# Binding the helical face of a RelE/ParE family toxin

This site asks a binder to cover nonpolar and aromatic side chains that lie among arginines, lysines and glutamates, and burying the first kind risks stripping water from the second. The target is a type II toxin-antitoxin system RelE/ParE family toxin from Actinomycetes, and the design is a 94-residue minibinder.

Target sequence: MPPQYLSASTGGGSLTSRRWRFYKTRNDKDVVREDLKSLGAGARAAILEAMKRVVRQEHMPYEQESVGNGLFAVRVFFADCTYRLLYSPVGSHDQVLLALHVINKKDRKLPKAAKDLAIERLKDWTVRD

Starting binder: DDEEEIIEIHRQFNQLFAFVLANLIDEDDEEFNFKPKSSSSSDLARLLNPTEKFRKFRRILKKYRNDPRRARRALRRLYRKAEKRFRKIQAAQQ

This is the structural model for those sequences.
Amino acid sequence: MPPQYLSASTGGGSLTSRRWRFYKTRNDKDVVREDLKSLGAGARAAILEAMKRVVRQEHMPYEQESVGNGLFAVRVFFADCTYRLLYSPVGSHDQVLLALHVINKKDRKLPKAAKDLAIERLKDWTVRD
Amino acid sequence: DDEEEIIEIHRQFNQLFAFVLANLIDEDDEEFNFKPKSSSSSDLARLLNPTEKFRKFRRILKKYRNDPRRARRALRRLYRKAEKRFRKIQAAQQ
Repeated sequence: MPPQYLSASTGGGSLTSRRWRFYKTRNDKDVVREDLKSLGAGARAAILEAMKRVVRQEHMPYEQESVGNGLFAVRVFFADCTYRLLYSPVGSHDQVLLALHVINKKDRKLPKAAKDLAIERLKDWTVRD
Repeated sequence: DDEEEIIEIHRQFNQLFAFVLANLIDEDDEEFNFKPKSSSSSDLARLLNPTEKFRKFRRILKKYRNDPRRARRALRRLYRKAEKRFRKIQAAQQ
């Protein structure tokens, strides 16, 4: 069995051209970047660096999770907090990871409201794009 | 256990590099290019090289994929070397 600290699910893919995009509202507001800015420089940096590892498939398994409904999360433990950046792969070959929402909750469980907001933003993006 | 310790060492790398990494982000960059904000942060990034350290972390995990104890020991040594270098750089800048 492969060790649990190594990703097995992405072990064959050549997803070399993947890139991040941040969801913006219809009024062109960069709501996800604003959420990142509000977290403080350390937490923002830890999340963004983990996003870099995820898009390159250089992450540890704990850094990425499926949260249902076609959604995933970049998961970061920093300064006794758990941060999740919710995203969905989009585009014709899933080459774009669309960042949808960022949360900081001490609970282990992702709140339904956070998932619902990410789903809502994904639907909005899909209709407009 | 050793796998939990490996995850904790990874978290410790994130905390060690936090403010260096904070200066690699251009907040207005939609392409997410990680450009340095200042020359002093660029020098720290060059000397500490967080990207290379995380890639070495991954290489050690792959090398010892069937031996978590050896992976943990090697990663702890890597972390202590990075921490020591960081403290020396901080002391020299005071």

All structures and all shifts in binding described here come from computation, and none has been checked by experiment.

The binder's first helix runs from target Tyr5 past Tyr62 and Phe78 to Ala41. The following loop lays binder Phe32 against target Trp20, Phe22, Leu48 and Met51. Helix 3 meets target Arg53, Glu58 and Met60, and the start of helix 4 reaches Tyr5. Each variant is built on and compared with the reference, the best design up to that point.

## The helices and the loop against the toxin

The opening variant combines p.His10Tyr, p.Arg55Lys and p.Pro68Leu, and predicted affinity decreases sharply. In the reference, binder His10 fits among target Met60, Tyr62 and Glu63 and hydrogen-bonds to Tyr62. Binder Arg55 forms a salt bridge with target Glu58, and binder Pro68 rests on target Tyr5. The variant cannot be placed reliably, so its new contacts are unknown and no single change can be blamed.

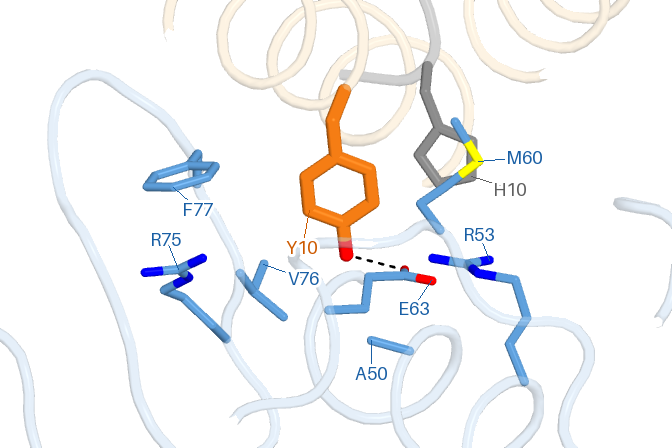
The p.His10Tyr site near target Met60, Glu63 and Phe77, with the old side chain gray, the new one orange and target residues blue. The close-ups each come from a single predicted structure, whose polar contacts are dashed; the discussion ignores those that don't recur across predictions.

With p.Phe54Tyr and p.Arg58Trp in helix 3, predicted affinity is essentially unchanged. Binder Tyr54 lies against target Arg53 as the phenylalanine does, while Trp58 keeps target Glu58 and also reaches Leu6 and Gln57. Gains elsewhere may be offset by losses, including the hydrogen bond from binder Asn14 to target Arg53.

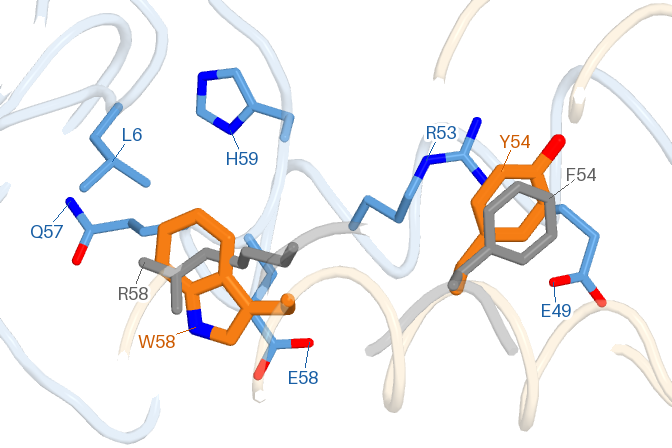
The p.Arg58Trp and p.Phe54Tyr sites with target Leu6, Arg53, Gln57 and Glu58.

Pairing p.Ile7Ala with p.Phe32Lys brings a large decrease in predicted affinity. Binder Ala7 still touches target Tyr62, but Lys32 makes no lasting contact in place of the ring that sits against target Trp20, Phe22, Leu48 and Met51. A charged side chain is a poor match for that nonpolar patch, although the smaller residue at 7 may share the cost.

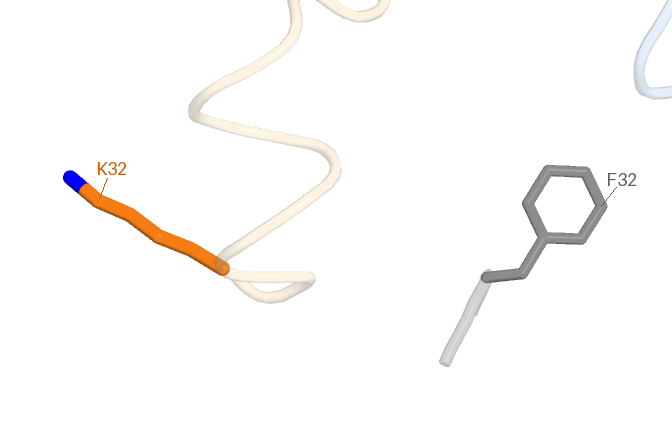
The p.Phe32Lys site with the old binder laid onto the new pose, and no target residue near enough to draw.

Predicted affinity also decreases steeply with p.Pro68Val alone. Binder Pro68 meets target Tyr5 at the start of helix 4, and with valine no dependable binding mode emerges. Since both residues are small and nonpolar, proline's constraint on the backbone may matter more than its hydrophobicity.

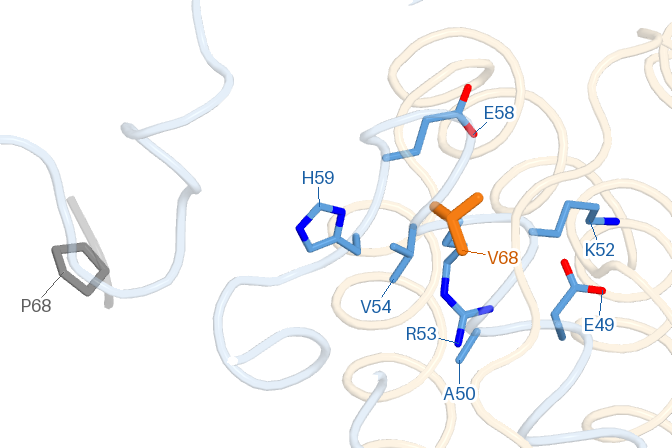
The p.Pro68Val variant laid onto the earlier pose, with target Lys52, Arg53 and Glu58.

The next variant carries p.Asn14Phe, p.Lys62Arg and p.Tyr64Thr, and its predicted affinity decreases greatly. Phenylalanine cannot supply the side-chain hydrogen bond that binder Asn14 makes to target Arg53. Binder Lys62 and Tyr64 only graze target Leu6 and Tyr5, respectively. That makes position 14 a plausible cause, but the modelled complex is too uncertain to show it.

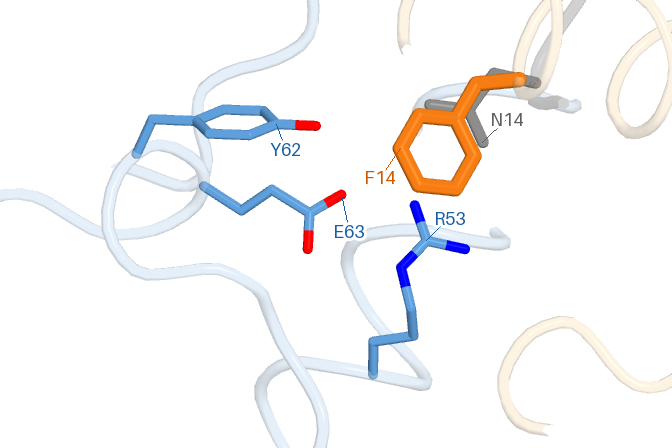
The p.Asn14Phe site with target Arg53, Tyr62 and Glu63.

For p.His10Lys, p.Ala18Phe and p.Arg65Trp together, predicted affinity again decreases heavily. The variant gives up the binder histidine that bonds to target Tyr62 and puts a ring where binder Ala18 approaches target Gly42 and Phe78. Binder Arg65 merely brushes the target's N-terminal segment. Crowding at 18 is conceivable, though there is no trustworthy pose to confirm it.

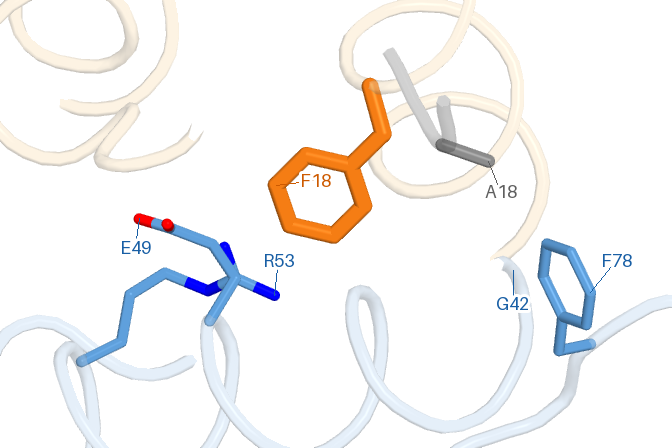
The p.Ala18Phe site in the variant laid onto the earlier pose, with target Gly42 and Phe78.

Combining p.Ile25Arg with p.Pro68Leu decreases predicted affinity by a wide margin and leaves the binder's placement unresolved. Binder Ile25 makes a nonpolar contact with target Leu48 that arginine would probably suit less well. However, losing the proline at 68 could be enough by itself, as the valine variant suggests.

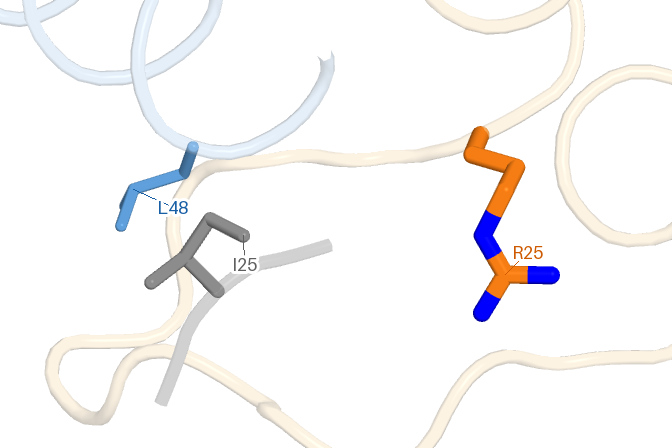
The p.Ile25Arg site in the variant laid onto the earlier pose, with target Leu48.

## Around target Tyr5 and Glu58

On its own, p.Pro68Asp decreases predicted affinity, plainly but less than valine does. Binder Asp68 stays against target Tyr5 and adds a hydrogen bond to it, yet that does not make up for the proline. Aspartate often suits the start of a helix, which may explain the milder loss.

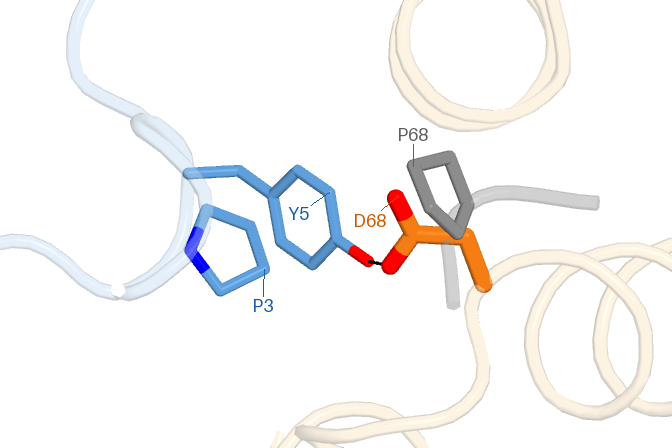
The p.Pro68Asp site with target Pro3 and Tyr5.

Predicted affinity holds about level with p.Arg58Tyr. The binder's new ring lies against target Glu58 as the arginine does. Binder Thr51 gains a hydrogen bond to target Glu49, while binder Arg55 loses its packing against target Glu58. Together with the tryptophan variant, this suggests that position 58 accepts several large side chains and needs no positive charge.

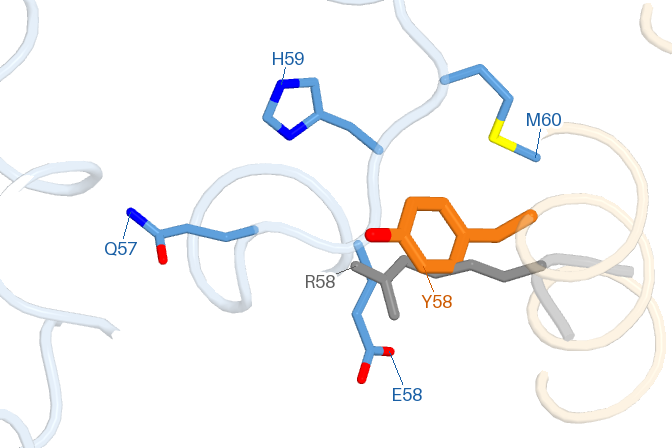
The p.Arg58Tyr site with target Gln57, Glu58, His59 and Met60.

## The end of helix 1

The single change p.Ala18Gln produces a large decrease in predicted affinity. Binder Gln18 touches the same target residues as alanine, Gly42 and Phe78, but the hydrogen bond from binder Asn14 to target Arg53 disappears. That bond is also lost in a neutral variant, so it is unlikely to be the whole reason. More probably, a longer polar side chain fits badly where the helix comes close to a glycine.

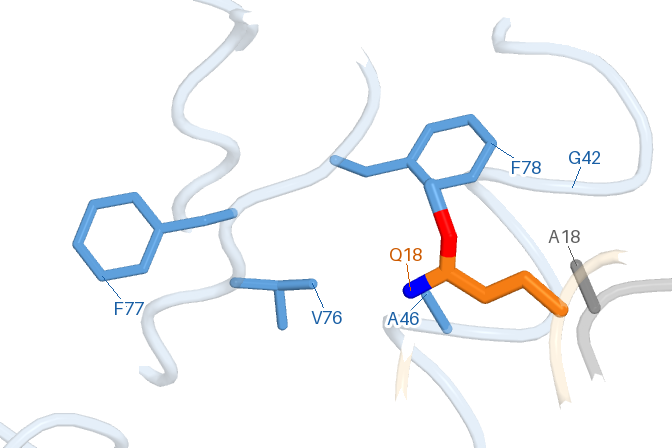
The p.Ala18Gln site with target Gly42, Ala46 and Phe78.

When p.Ala18Lys accompanies p.Glu30Asn, predicted affinity decreases drastically and no convincing complex is found. Binder Glu30 bonds to target Arg33 through the backbone, which asparagine could in principle preserve. Lysine at 18 is the likelier problem, given the result with glutamine, but this variant does not separate the two.

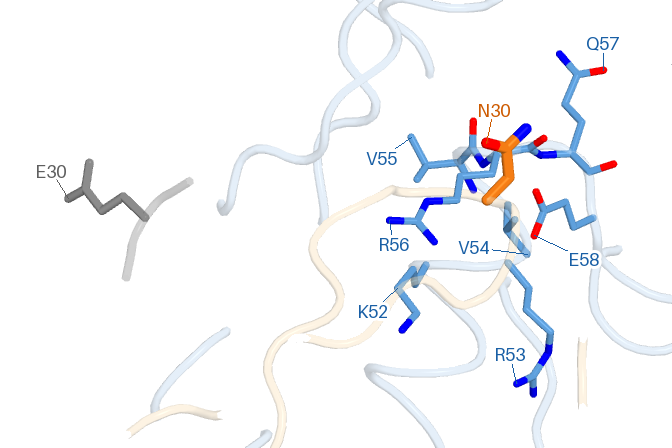
The p.Glu30Asn site in the variant laid onto the earlier pose, with target Lys52, Arg53 and Arg56.

A severe decrease in predicted affinity follows p.Ala22Glu, p.Asp26Trp and p.Tyr64Ile. Binder Ala22 sits against target Ala41, whereas binder Asp26 has no persistent partner and Tyr64 only skims target Tyr5. A carboxylate may be hard to fit into an alanine-to-alanine contact, although the unreliable pose leaves this as conjecture.

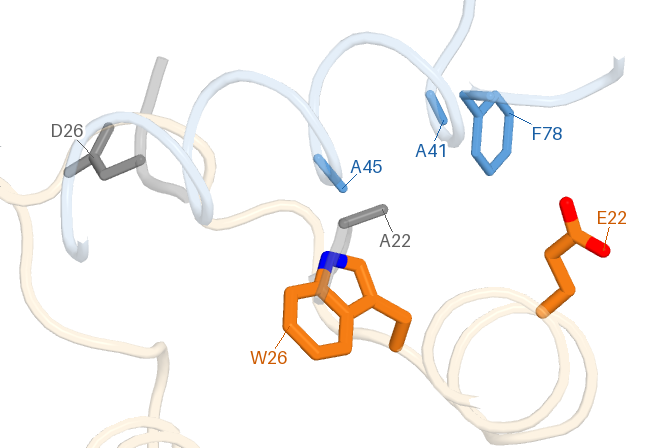
The p.Ala22Glu and p.Asp26Trp sites in the variant laid onto the earlier pose, with target Ala41, Ala45 and Phe78.

## The binder loop and helix 3

With p.Glu27Arg, predicted affinity increases, and this variant becomes the reference. Binder Glu27 has a salt bridge to target Arg44, packing against Lys37 and a backbone hydrogen bond to Arg33, while Arg27 holds no consistent contact. The loop appears to rearrange: binder Glu31 now meets target Leu48, and binder Phe32 leaves target Trp20 and Met51. Binder Arg11 also gains target Tyr62. These contacts do not clearly explain the improvement.

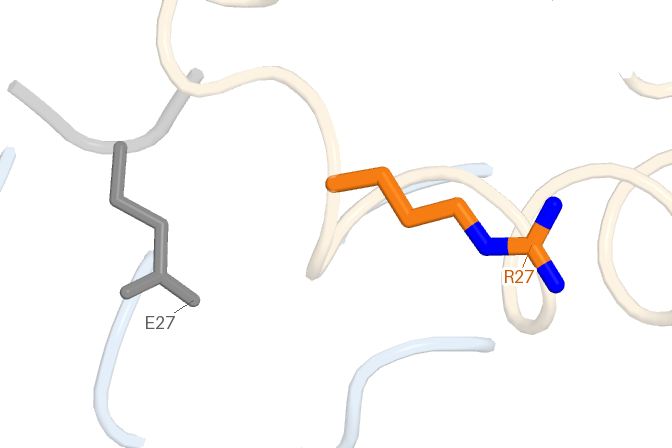
The p.Glu27Arg site with the old binder laid onto the new pose, and no target residue within drawing range.

On this background, p.Phe32Gly decreases predicted affinity. In the reference, binder Phe32 is lodged among target Phe22, Arg33, Leu36, Lys37 and Leu48. Glycine retains none of this, and binder Glu31 also loses target Leu48. The ring therefore seems to anchor the loop in either arrangement, though glycine's flexibility may add to the loss.

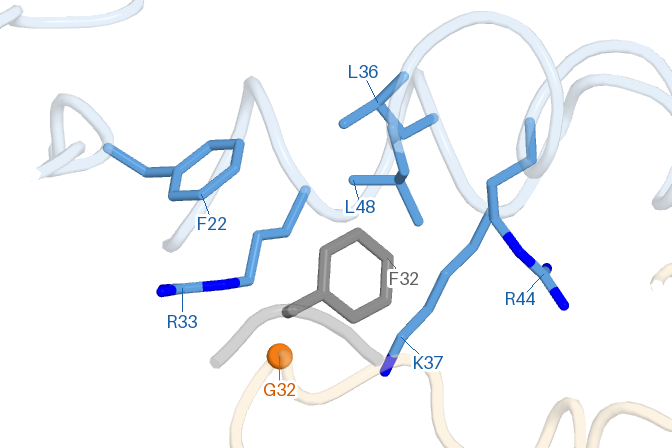
The p.Phe32Gly site with target Phe22, Arg33, Leu36, Lys37 and Leu48.

Predicted affinity decreases for p.Glu31Met with p.Leu61Arg. Binder Glu31 pairs with target Arg44 and leans on Leu48, but Met31 only grazes target Lys52. Binder residue 61 moves from target Tyr5 and Leu6 to Met60. The pose shifts, returning binder Phe32 to target Trp20 and Met51 while binder Glu3 and Ile6 leave target Tyr5. Either change could account for the loss.

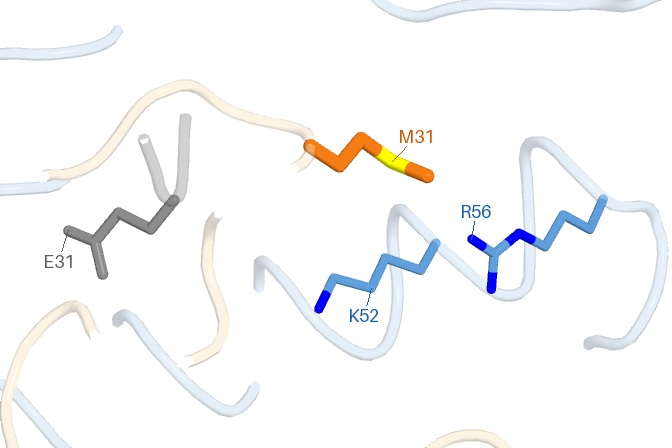
The p.Glu31Met site with the old binder laid onto the new pose, near target Lys52 and Arg56.

The pair p.Phe34Tyr and p.Leu61His increases predicted affinity, and both are carried into the reference. Binder residue 34 trades packing on target Trp20, Leu48, Met51 and Lys52 for a hydrogen bond to target Glu49. Binder His61 moves to target Met60, as arginine does, so that move alone is unlikely to explain the gain.

Here too the pose shifts, and binder Glu3 and Ile6 leave target Tyr5. This time binder Ile7 reaches target Phe77, while binder Arg11 meets target Phe78 and bonds to the Ala79 backbone. Better seating of helix 1 along this strand may be the benefit, but neither change is tested alone.

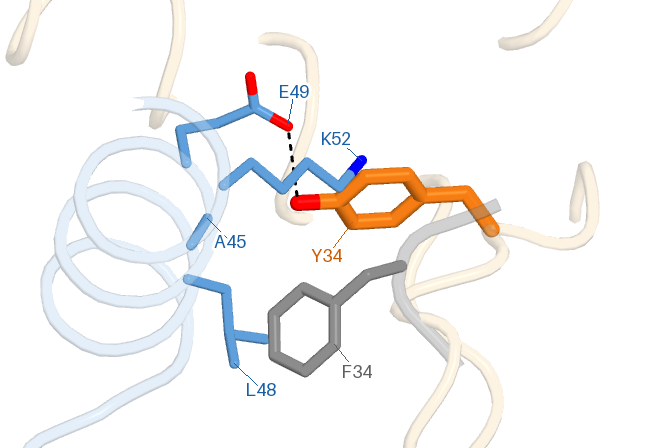
The p.Phe34Tyr site with the old binder laid onto the new pose, near target Leu48, Glu49 and Lys52.

Adding p.Arg27Ile, p.Glu31Asp and p.Phe54Tyr increases predicted affinity further, and all three enter the reference. Where binder Arg27 has no stable partner, Ile27 nestles against target Arg33, Leu36, Lys37 and Leu48 and forms a backbone hydrogen bond to Arg33. Binder Asp28 gains a salt bridge to that same arginine. Binder Asp31 only brushes target Lys52 and Arg56, and Tyr54 stays on target Arg53. Isoleucine's fit against the leucines and the aliphatic stems of the basic residues is the most plausible contributor, though it is not isolated.

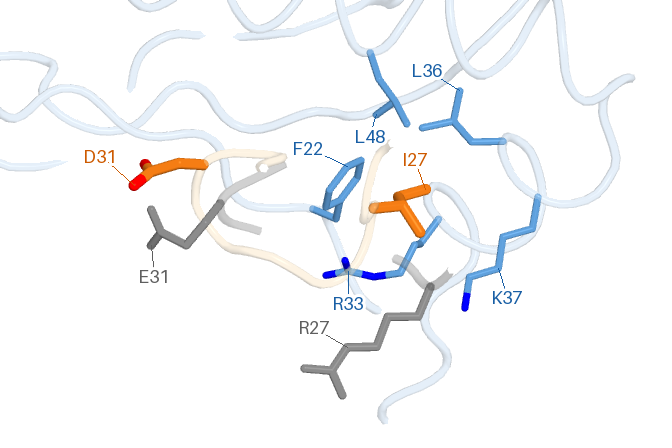
The p.Arg27Ile and p.Glu31Asp sites with the old binder laid onto the new pose, near target Arg33, Leu36, Lys37 and Leu48.

With p.Gln15Asn, p.Arg55Leu and p.Phe57Tyr, predicted affinity barely moves, and the reference stands. Binder Asn15 keeps target Phe78 and the hydrogen bond to the Ala79 backbone. Binder Leu55 still touches target Glu58, giving up the salt bridge but also the nearby like charge of target Arg56. Binder Tyr57 stays on target Met60 and adds a hydrogen bond to target Tyr62. The gains and losses may cancel, or each may be small.

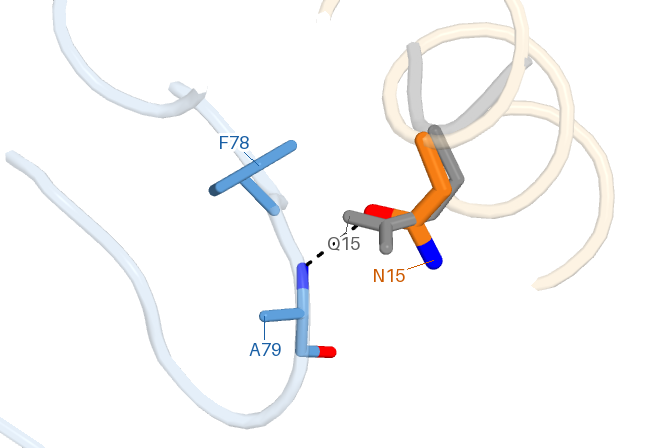
The p.Gln15Asn site with target Phe78 and Ala79.

## What the site asks of a binder

The best design overall differs from the start by p.Glu27Ile, p.Glu31Asp, p.Phe34Tyr, p.Phe54Tyr and p.Leu61His. Its predicted affinity is far higher, and its interface is modelled with confidence.

Final binder: DDEEEIIEIHRQFNQLFAFVLANLIDIDDEDFNYKPKSSSSSDLARLLNPTEKYRKFRRIHKKYRNDPRRARRALRRLYRKAEKRFRKIQAAQQ

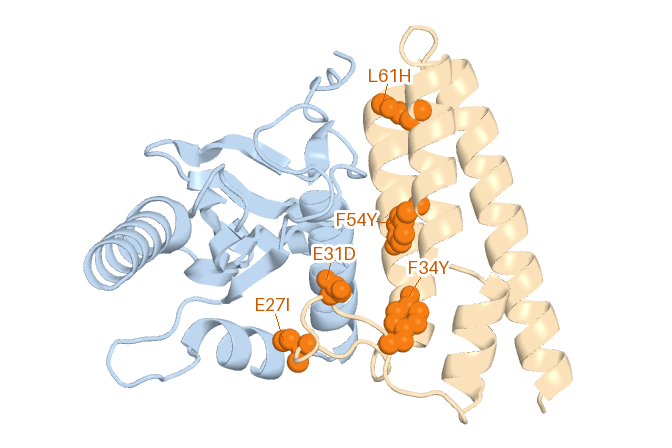
The whole final complex, with the target pale blue, the binder pale orange and side chains that differ from the start as orange spheres.

The predictions favor a loop with hydrophobic anchors. Binder Phe32 covers target Trp20, Phe22, Leu48 and Met51, flanked by binder Ile25 and Ile27 around target Leu48. Beside them, binder Asp28 pairs with target Arg33 and Lys37.

Along helix 1, they favor alanine at 18 against target Gly42 and Phe78, and more tentatively at 22 against target Ala41. Binder Ile7 and His10 cover target Tyr62, while polar Arg11, Asn14 and Gln15 bond to the target backbone at Phe77 and Ala79. Helix 3 appears more tolerant, accepting aromatic residues at 54, 57 and 58. In the final model, binder His61 bonds to target Tyr5 and rests on Met60.

The predictions argue against enlarging binder Ala18, removing the ring at 32, or replacing Pro68, although that proline is tested only on the starting design and is not among the final contacts. They also caution against choosing a side chain for a salt bridge or hydrogen bond alone, since the modelled gains here come with rearrangements in how the loop and helix 1 sit on the toxin.